# Fitting a nanobody to an acidic helical surface

The site on this Geobacteraceae DNA-binding protein sets a cluster of carboxylates beside an exposed hydrophobic patch, with arginines nearby. A binder has to cover the nonpolar surface while compensating any charges it strips of water.

Target: MKPETVEWVDKADADLDTAKREVAIVESPNYDAVCFHSQQCAEKYLKAVMVEDGLRVPRIHDLEALLNLLTSQHPELQKVIHLARILSAMAVEVRYPGMTADEDDAEESVRAAVAIREVVRVVFGC

Starting nanobody: DVQLQESGGGLVQAGGSLRLSCAASGSLGIILRRGWWRQAPGKEREFVARINYQGLIKLADSVKGRFTISIDSAENTLALQMNRLKPEDTAVYYCFARGLLRYWGQGTQVTVSS

This is the structural model for those sequences.
Amino acid sequence: MKPETVEWVDKADADLDTAKREVAIVESPNYDAVCFHSQQCAEKYLKAVMVEDGLRVPRIHDLEALLNLLTSQHPELQKVIHLARILSAMAVEVRYPGMTADEDDAEESVRAAVAIREVVRVVFGC
Amino acid sequence: DVQLQESGGGLVQAGGSLRLSCAASGSLGIILRRGWWRQAPGKEREFVARINYQGLIKLADSVKGRFTISIDSAENTLALQMNRLKPEDTAVYYCFARGLLRYWGQGTQVTVSS
């Protein structure tokens, strides 16, 4: 992997670590933050693929839009479209007043982020 | 405009069984999980059971071994099988769906007599 690609992966892994720590908190966890950092992990992994391919990294947060830019070169990424939609649905909720993530939202966001990461790691030959 | 409709509530003696069902009157779109909550008089609404889009099930500790949650995929209806019912299970039971938004049913009364 290129040095810049490694930096994107390291930042993505830091987001997932933050989400995993927060979801494990017993008293007053911030489930909105868990969903946010889970989505950020997936976003940064997809952007890491773009960097490794020599593409410009767009200012896009929509995971499905990012995947649509990558699936012609990396057809295995089709497998994670449903996970990207799940992460987006949960992350959209936390943008609006009166909509707060619950524990199930947070746990499923972490699972989806982990699953997306594993597929991207196959793309990198890990 | 989507509405959830519960059915199957009623009066039953302790030790008895009931089966609740929940149907949606429209398209929920993407559904992340569906479940049941209940509210006894003078108490806050409490979690009972849920099943997510992968089929993973959670049950409240108070109902484990007695309640079973399922989805009839042919009819896309949510069910709660309640066995060995106790007076403390007396509550209004609410169907719940989590998609992009949260959807709640109107509730169905379950009364367990001693």

The structures and binding effects here, however plausible, are computed rather than measured. Numbering runs sequentially along each chain, without an antibody scheme, and all mutations are in the binder.

Initially, binder L32 and Y53 rest against target I86, while binder R33, R50, K58, R98 and R102 pair with carboxylates. Each mutant is built on the best design so far, the working design.

## 1. R33→Y

R33→Y, compared with the starting nanobody, is predicted to enhance affinity greatly. This CDR1 position gives up salt bridges to target D102, D104, D105 and E108; the tyrosine lies against D104 and E108 and hydrogen-bonds to D105. Binder I30, L32 and R50 gain contacts with target H82, E108 and E107, respectively, so the benefit may lie in overall seating. Y33 is carried forward.

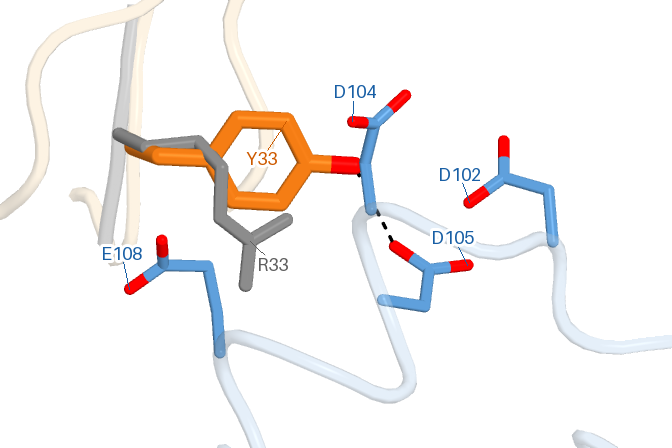
R33→Y near target D102, D104, D105 and E108 (blue), with the old binder laid onto the new pose, old side chain gray and new orange. The close-ups each come from a single predicted structure, whose polar contacts are dashed; some don't hold up in repeat predictions, and the text doesn't count them.

## 2. Y33→P/G99→M

Next to the working design, Y33→P/G99→M is predicted to bind far worse. No reliable pose emerges. Proline cannot supply tyrosine's hydrogen bond to target D105, and methionine adds bulk where CDR3 only grazed target I86; either could be responsible.

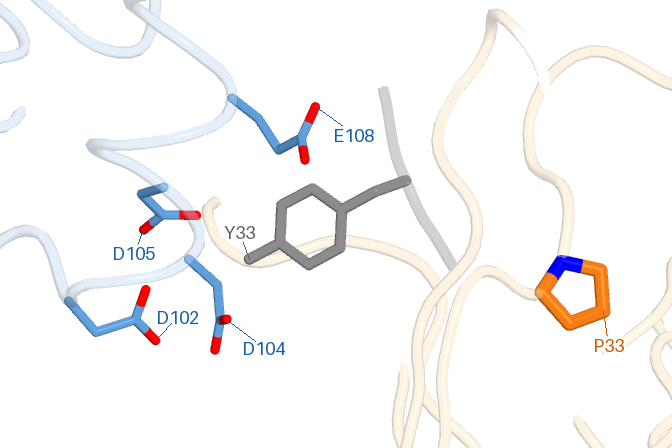
Y33→P laid onto the earlier pose, near target D102, D104, D105 and E108.

## 3. I30→V/Y33→R

With I30→V/Y33→R, computed affinity falls sharply. The binder cannot be placed with confidence. Valine shortens a side chain that lay against target H82 and I86, while arginine undoes the earlier favorable mutation, so valine's own cost is unknown.

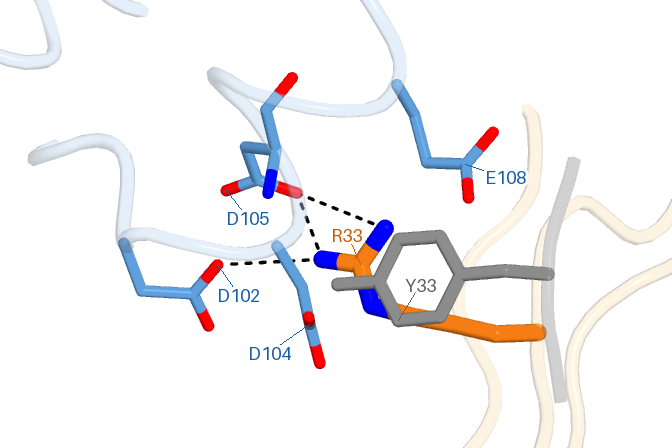
Y33→R beside target D102, D104, D105 and E108.

## 4. R50→D/Y53→N/R102→K

R50→D/Y53→N/R102→K is predicted to reduce affinity severely. There is no dependable pose, but repulsion is plausible: aspartate replaces an arginine that paired with target D104, E107 and E108. Binder Y53 had no stable contact to lose, and lysine retains the charge that R102 offered target D105, though neither mutation can be cleared.

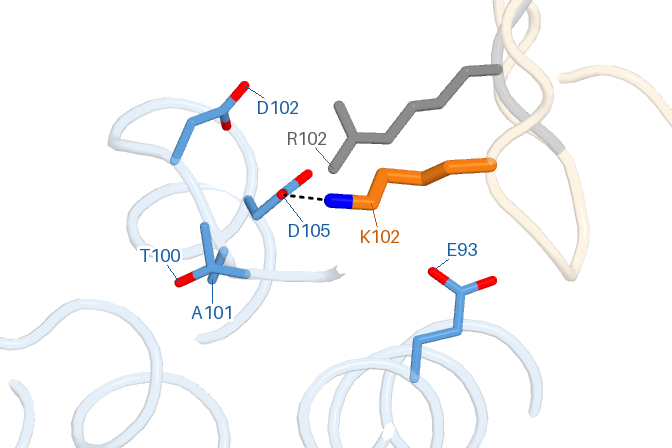
R102→K with target E93, T100, D102 and D105.

## 5. N52→S/Q54→D

The N52→S/Q54→D mutant is modelled to bind better than the working design. In CDR2, serine keeps the hydrogen bond to target E108 with a smaller side chain. Where glutamine only brushed target A115, aspartate forms a salt bridge to R111, and binder R50 no longer sits close to that like charge. Better charge matching is a likely explanation, and both mutations are kept.

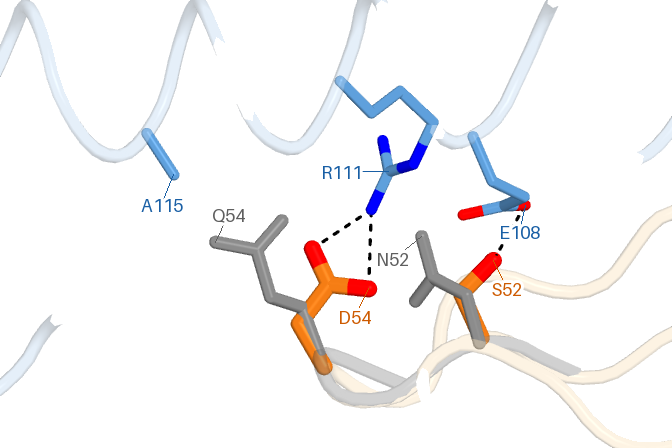
N52→S/Q54→D with target E108, R111 and A115.

## 6. Y33→I/D54→Y/K58→R

As a result of Y33→I/D54→Y/K58→R, predicted affinity drops steeply. The complex has no well-defined geometry. Isoleucine cannot keep the hydrogen bond to target D105, nor tyrosine the salt bridge to target R111. Arginine at least preserves the charge that faced target E107.

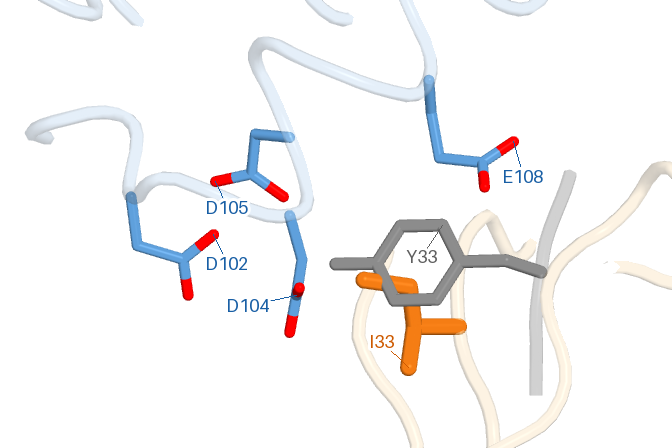
Y33→I beside target D102, D104, D105 and E108.

## 7. Y33→L/R102→G

Y33→L/R102→G is expected to weaken binding greatly. Leucine holds none of tyrosine's contacts, and glycine loses CDR3 salt bridges to target E93 and D105, merely grazing M99. The pose shifts: binder I30 moves from target H82 and I86 to R85, and binder L32 leaves target M90. New salt bridges from binder R34 and R50 apparently cannot compensate.

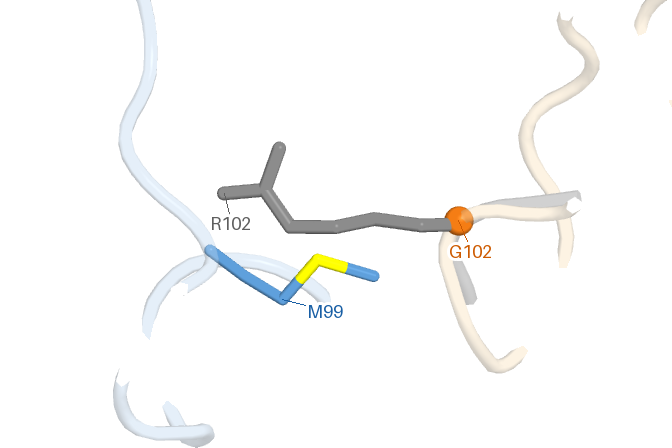
R102→G near target M99, with the old binder laid onto the new pose.

## 8. R50→K/Y53→L/L56→M

Next to the working design, R50→K/Y53→L/L56→M is predicted to bind much worse. Lysine keeps the salt bridges to target D104, E107 and E108, losing only packing against E108. Leucine still meets target L83, and methionine target R111. Such similar contacts do not explain the loss.

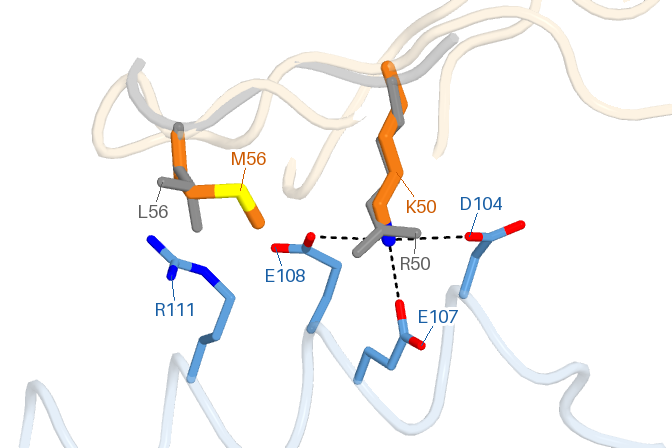
R50→K/L56→M with target D104, E107, E108 and R111.

## 9. Y53→S

With Y53→S alone, computed affinity decreases sharply. The ring had been resting on target L83, whereas serine scarcely reaches H82. Binder L100 also leaves target R85 and I86, and binder R102 loses target E93, although binder I30 gains target R85. A large side chain here may help seat the neighboring loops.

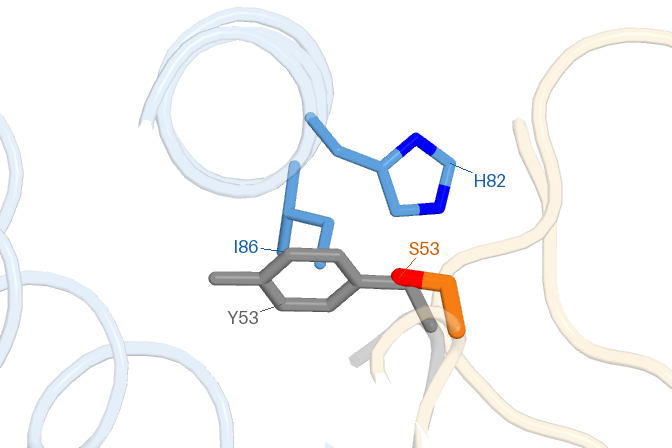
Y53→S near target H82 and I86, with the old binder laid onto the new pose.

## 10. L32→I/Y33→F/R98→Q

L32→I/Y33→F/R98→Q is predicted to reduce affinity greatly. Without a trustworthy pose, only the old contacts guide us. Phenylalanine lacks the hydroxyl for bonding to target D105, glutamine lacks the charge for E93 and D105, and isoleucine changes the shape presented to target I86 and M90.

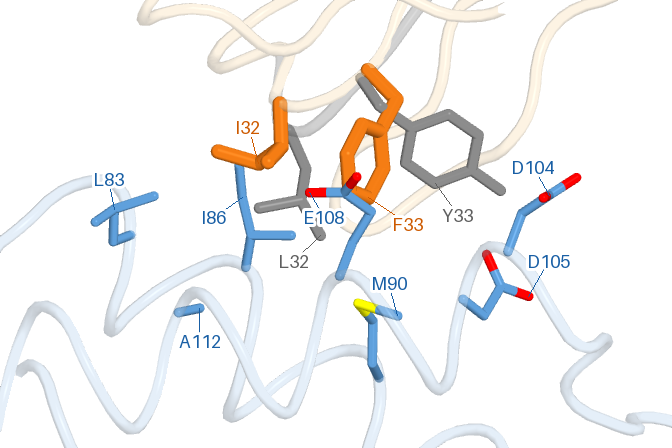
L32→I/Y33→F laid onto the earlier pose, near target I86, M90, D104, D105 and E108.

## 11. L32→V/Y33→R/L100→R

The L32→V/Y33→R/L100→R mutant is modelled to bind better than the working design. Valine retains contact with target I86, M90 and E108, and binder R33 again bridges target D102, D104, D105 and E108. Binder position 100 moves from target R85 and I86 to A89, forming no salt bridge. Binder Y53 gains target I86, while binder R50 loses target E107.

Arginine at 33 fared worse earlier, so its value probably depends on its neighbors. All three mutations are carried forward, with no way to divide the credit.

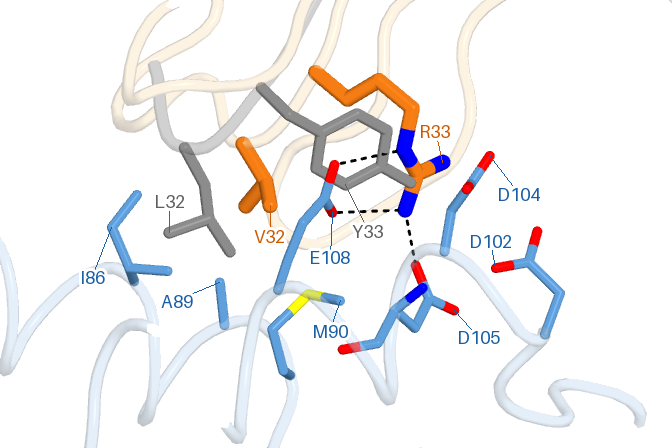
L32→V/Y33→R with target I86, M90, D102, D104, D105 and E108.

## 12. Y53→R/G99→V

As a result of Y53→R/G99→V, predicted affinity plunges. No convincing pose is found. Arginine would bring charge to target L83 and I86, where tyrosine packed while hydrogen-bonding to the backbone of E108 and A112. Valine may also crowd target A89 or strain CDR3.

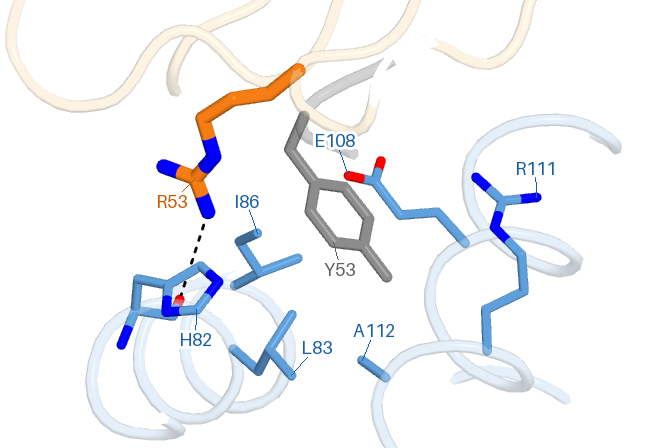
Y53→R among target L83, I86, E108 and A112.

## 13. L101→V

L101→V is predicted to leave affinity about the same. Leucine only skimmed target M99, and valine settles against Y96 and M99. This extra packing at the edge of the site brings no clear benefit, so the working design keeps leucine.

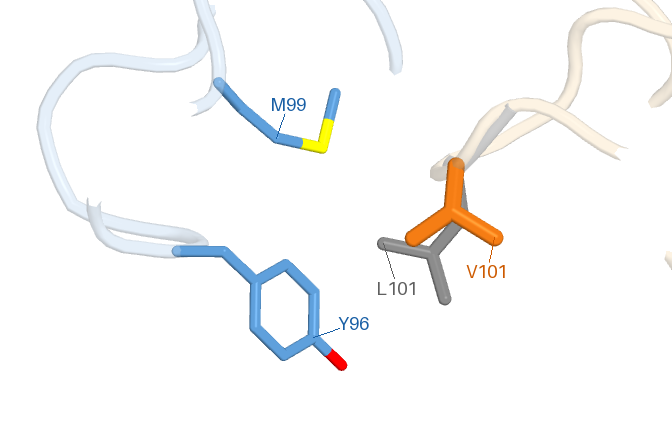
L101→V beside target Y96 and M99.

## 14. S52→V/L56→G/G99→S

Next to the working design, S52→V/L56→G/G99→S is computed to bind far worse. Valine touches target E108 but cannot hydrogen-bond to it, and glycine abandons the packing on target R111. Position 99 still just brushes target A89. Binder R50 also loses its bridge to target D104, suggesting a general loosening of CDR2.

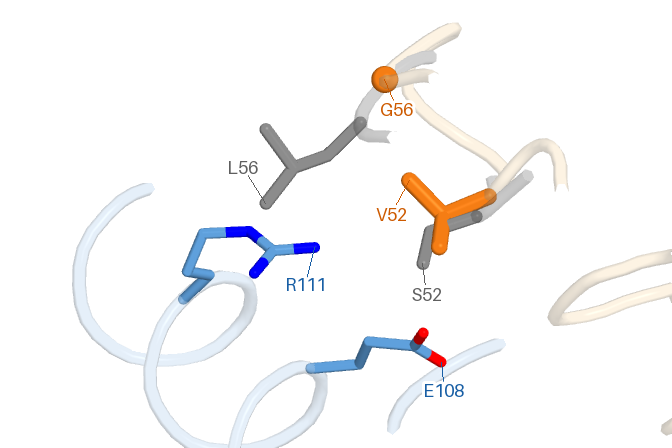
S52→V/L56→G with target E108 and R111.

## 15. V32→Y/L56→Y/R102→L

With V32→Y/L56→Y/R102→L, expected affinity falls steeply. Binder Y32 still covers target I86 and M90, trading E108 packing for a hydrogen bond to D105, and binder Y56 stays on target R111. Leucine forfeits salt bridges to target D102 and D105 and a hydrogen bond to the T100 backbone, the likeliest cost, though it is not isolated.

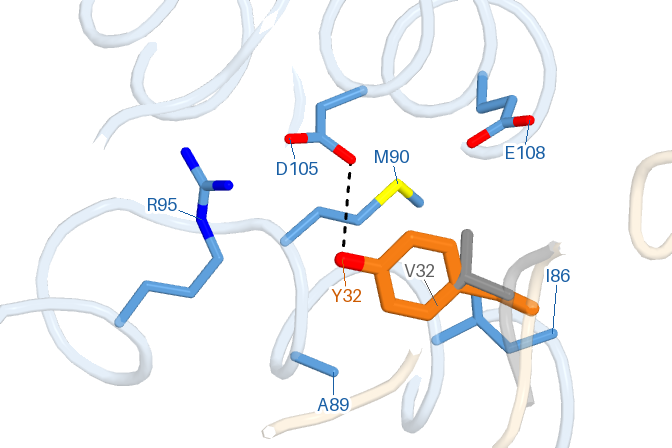
V32→Y among target I86, M90, D105 and E108.

## 16. Y53→F

Y53→F is predicted to roughly preserve affinity. Phenylalanine loses the hydrogen bonds to the backbone of target E108 and A112, yet lies against L83, I86, E108 and A112. Together with the serine result, this suggests that the ring matters more than the hydroxyl. Tyrosine stays.

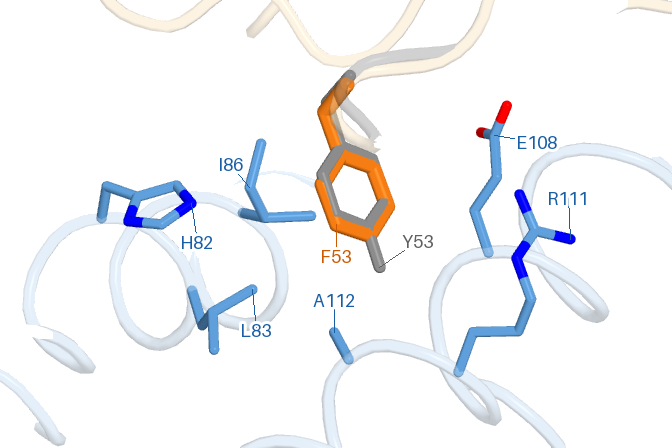
Y53→F among target L83, I86, E108 and A112.

## 17. R50→K

The R50→K mutant is modelled to bind about as well as the working design. Lysine keeps the salt bridge to target D104 and packs against it, while binder K58 loses its own bridge there. This hints that mutant 8 suffered from its other mutations, although the background differed. Arginine stays.

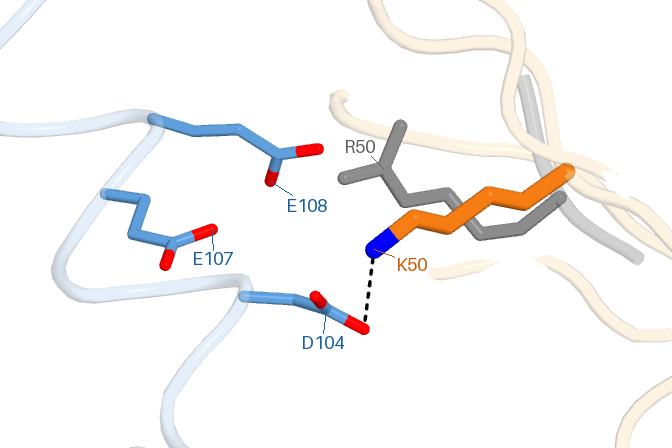
R50→K with target D104, E107 and E108.

## 18. Y53→N/L101→I

As a result of Y53→N/L101→I, computed affinity decreases greatly. Asparagine hydrogen-bonds to target H82 and still touches I86, but leaves L83, E108 and A112. Binder L56 loses target R111, and binder K58 loses target D104. Isoleucine, like leucine, hardly reaches target M99, so suspicion falls on the missing ring.

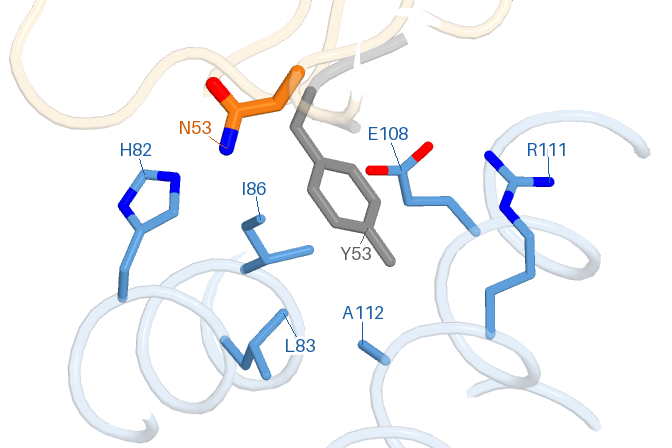
Y53→N among target H82, L83, I86, E108 and A112.

## 19. D54→A/R98→H

D54→A/R98→H is predicted to reduce affinity severely. The binder's placement is uncertain. Alanine cannot pair with target R111, and histidine, shorter and mostly neutral, is probably a poor substitute for arginine at target D105.

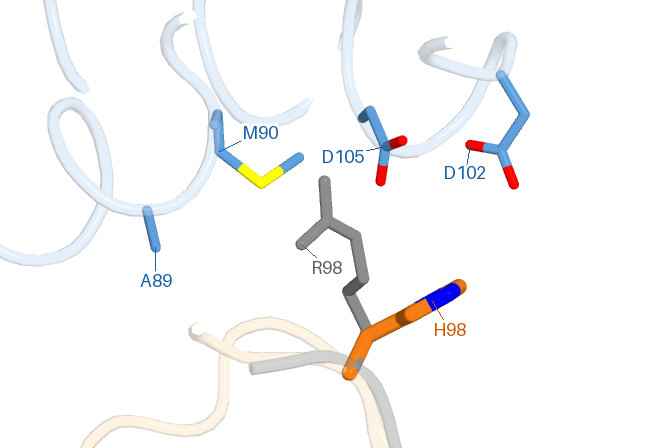
R98→H laid onto the earlier pose, near target A89, M90, D102 and D105.

## The resulting design and what the site favors

The best design is mutant 11, which differs from the start by L32→V/N52→S/Q54→D/L100→R. It is predicted to bind far better than the starting nanobody, through a confidently modelled interface.

Final nanobody: DVQLQESGGGLVQAGGSLRLSCAASGSLGIIVRRGWWRQAPGKEREFVARISYDGLIKLADSVKGRFTISIDSAENTLALQMNRLKPEDTAVYYCFARGRLRYWGQGTQVTVSS

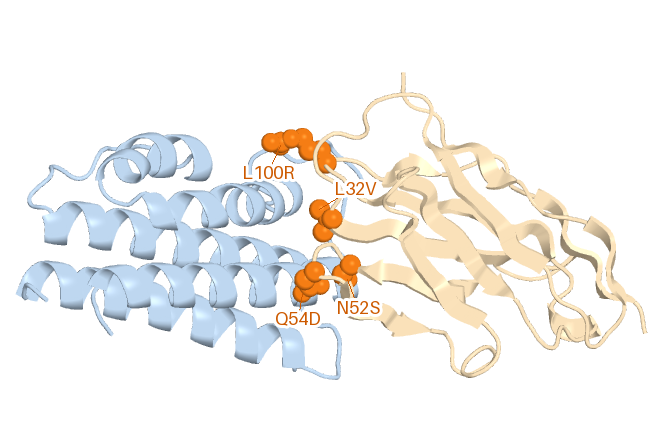
The final complex, target pale blue and binder pale orange, with side chains that differ from the start as orange spheres.

The predictions favor aliphatic side chains at binder positions 30 and 32 over the patch around target I86 and M90, and an aromatic ring at binder 53 against target L83 and I86. Facing the target's carboxylates, they favor positive charge at binder 50, 58, 98 and 102, with arginine or tyrosine at 33 depending on context. In CDR2, they favor a small hydrogen-bonding residue at 52 for target E108, and an acid at 54 with a nonpolar side chain at 56 for target R111.

They disfavor replacing the ring at 53 with a small polar group. On weaker evidence, since those mutations came in combinations, they also disfavor purely nonpolar residues at 33, anything larger than glycine at 99, and removing or reversing the charges at 50, 54, 98 and 102.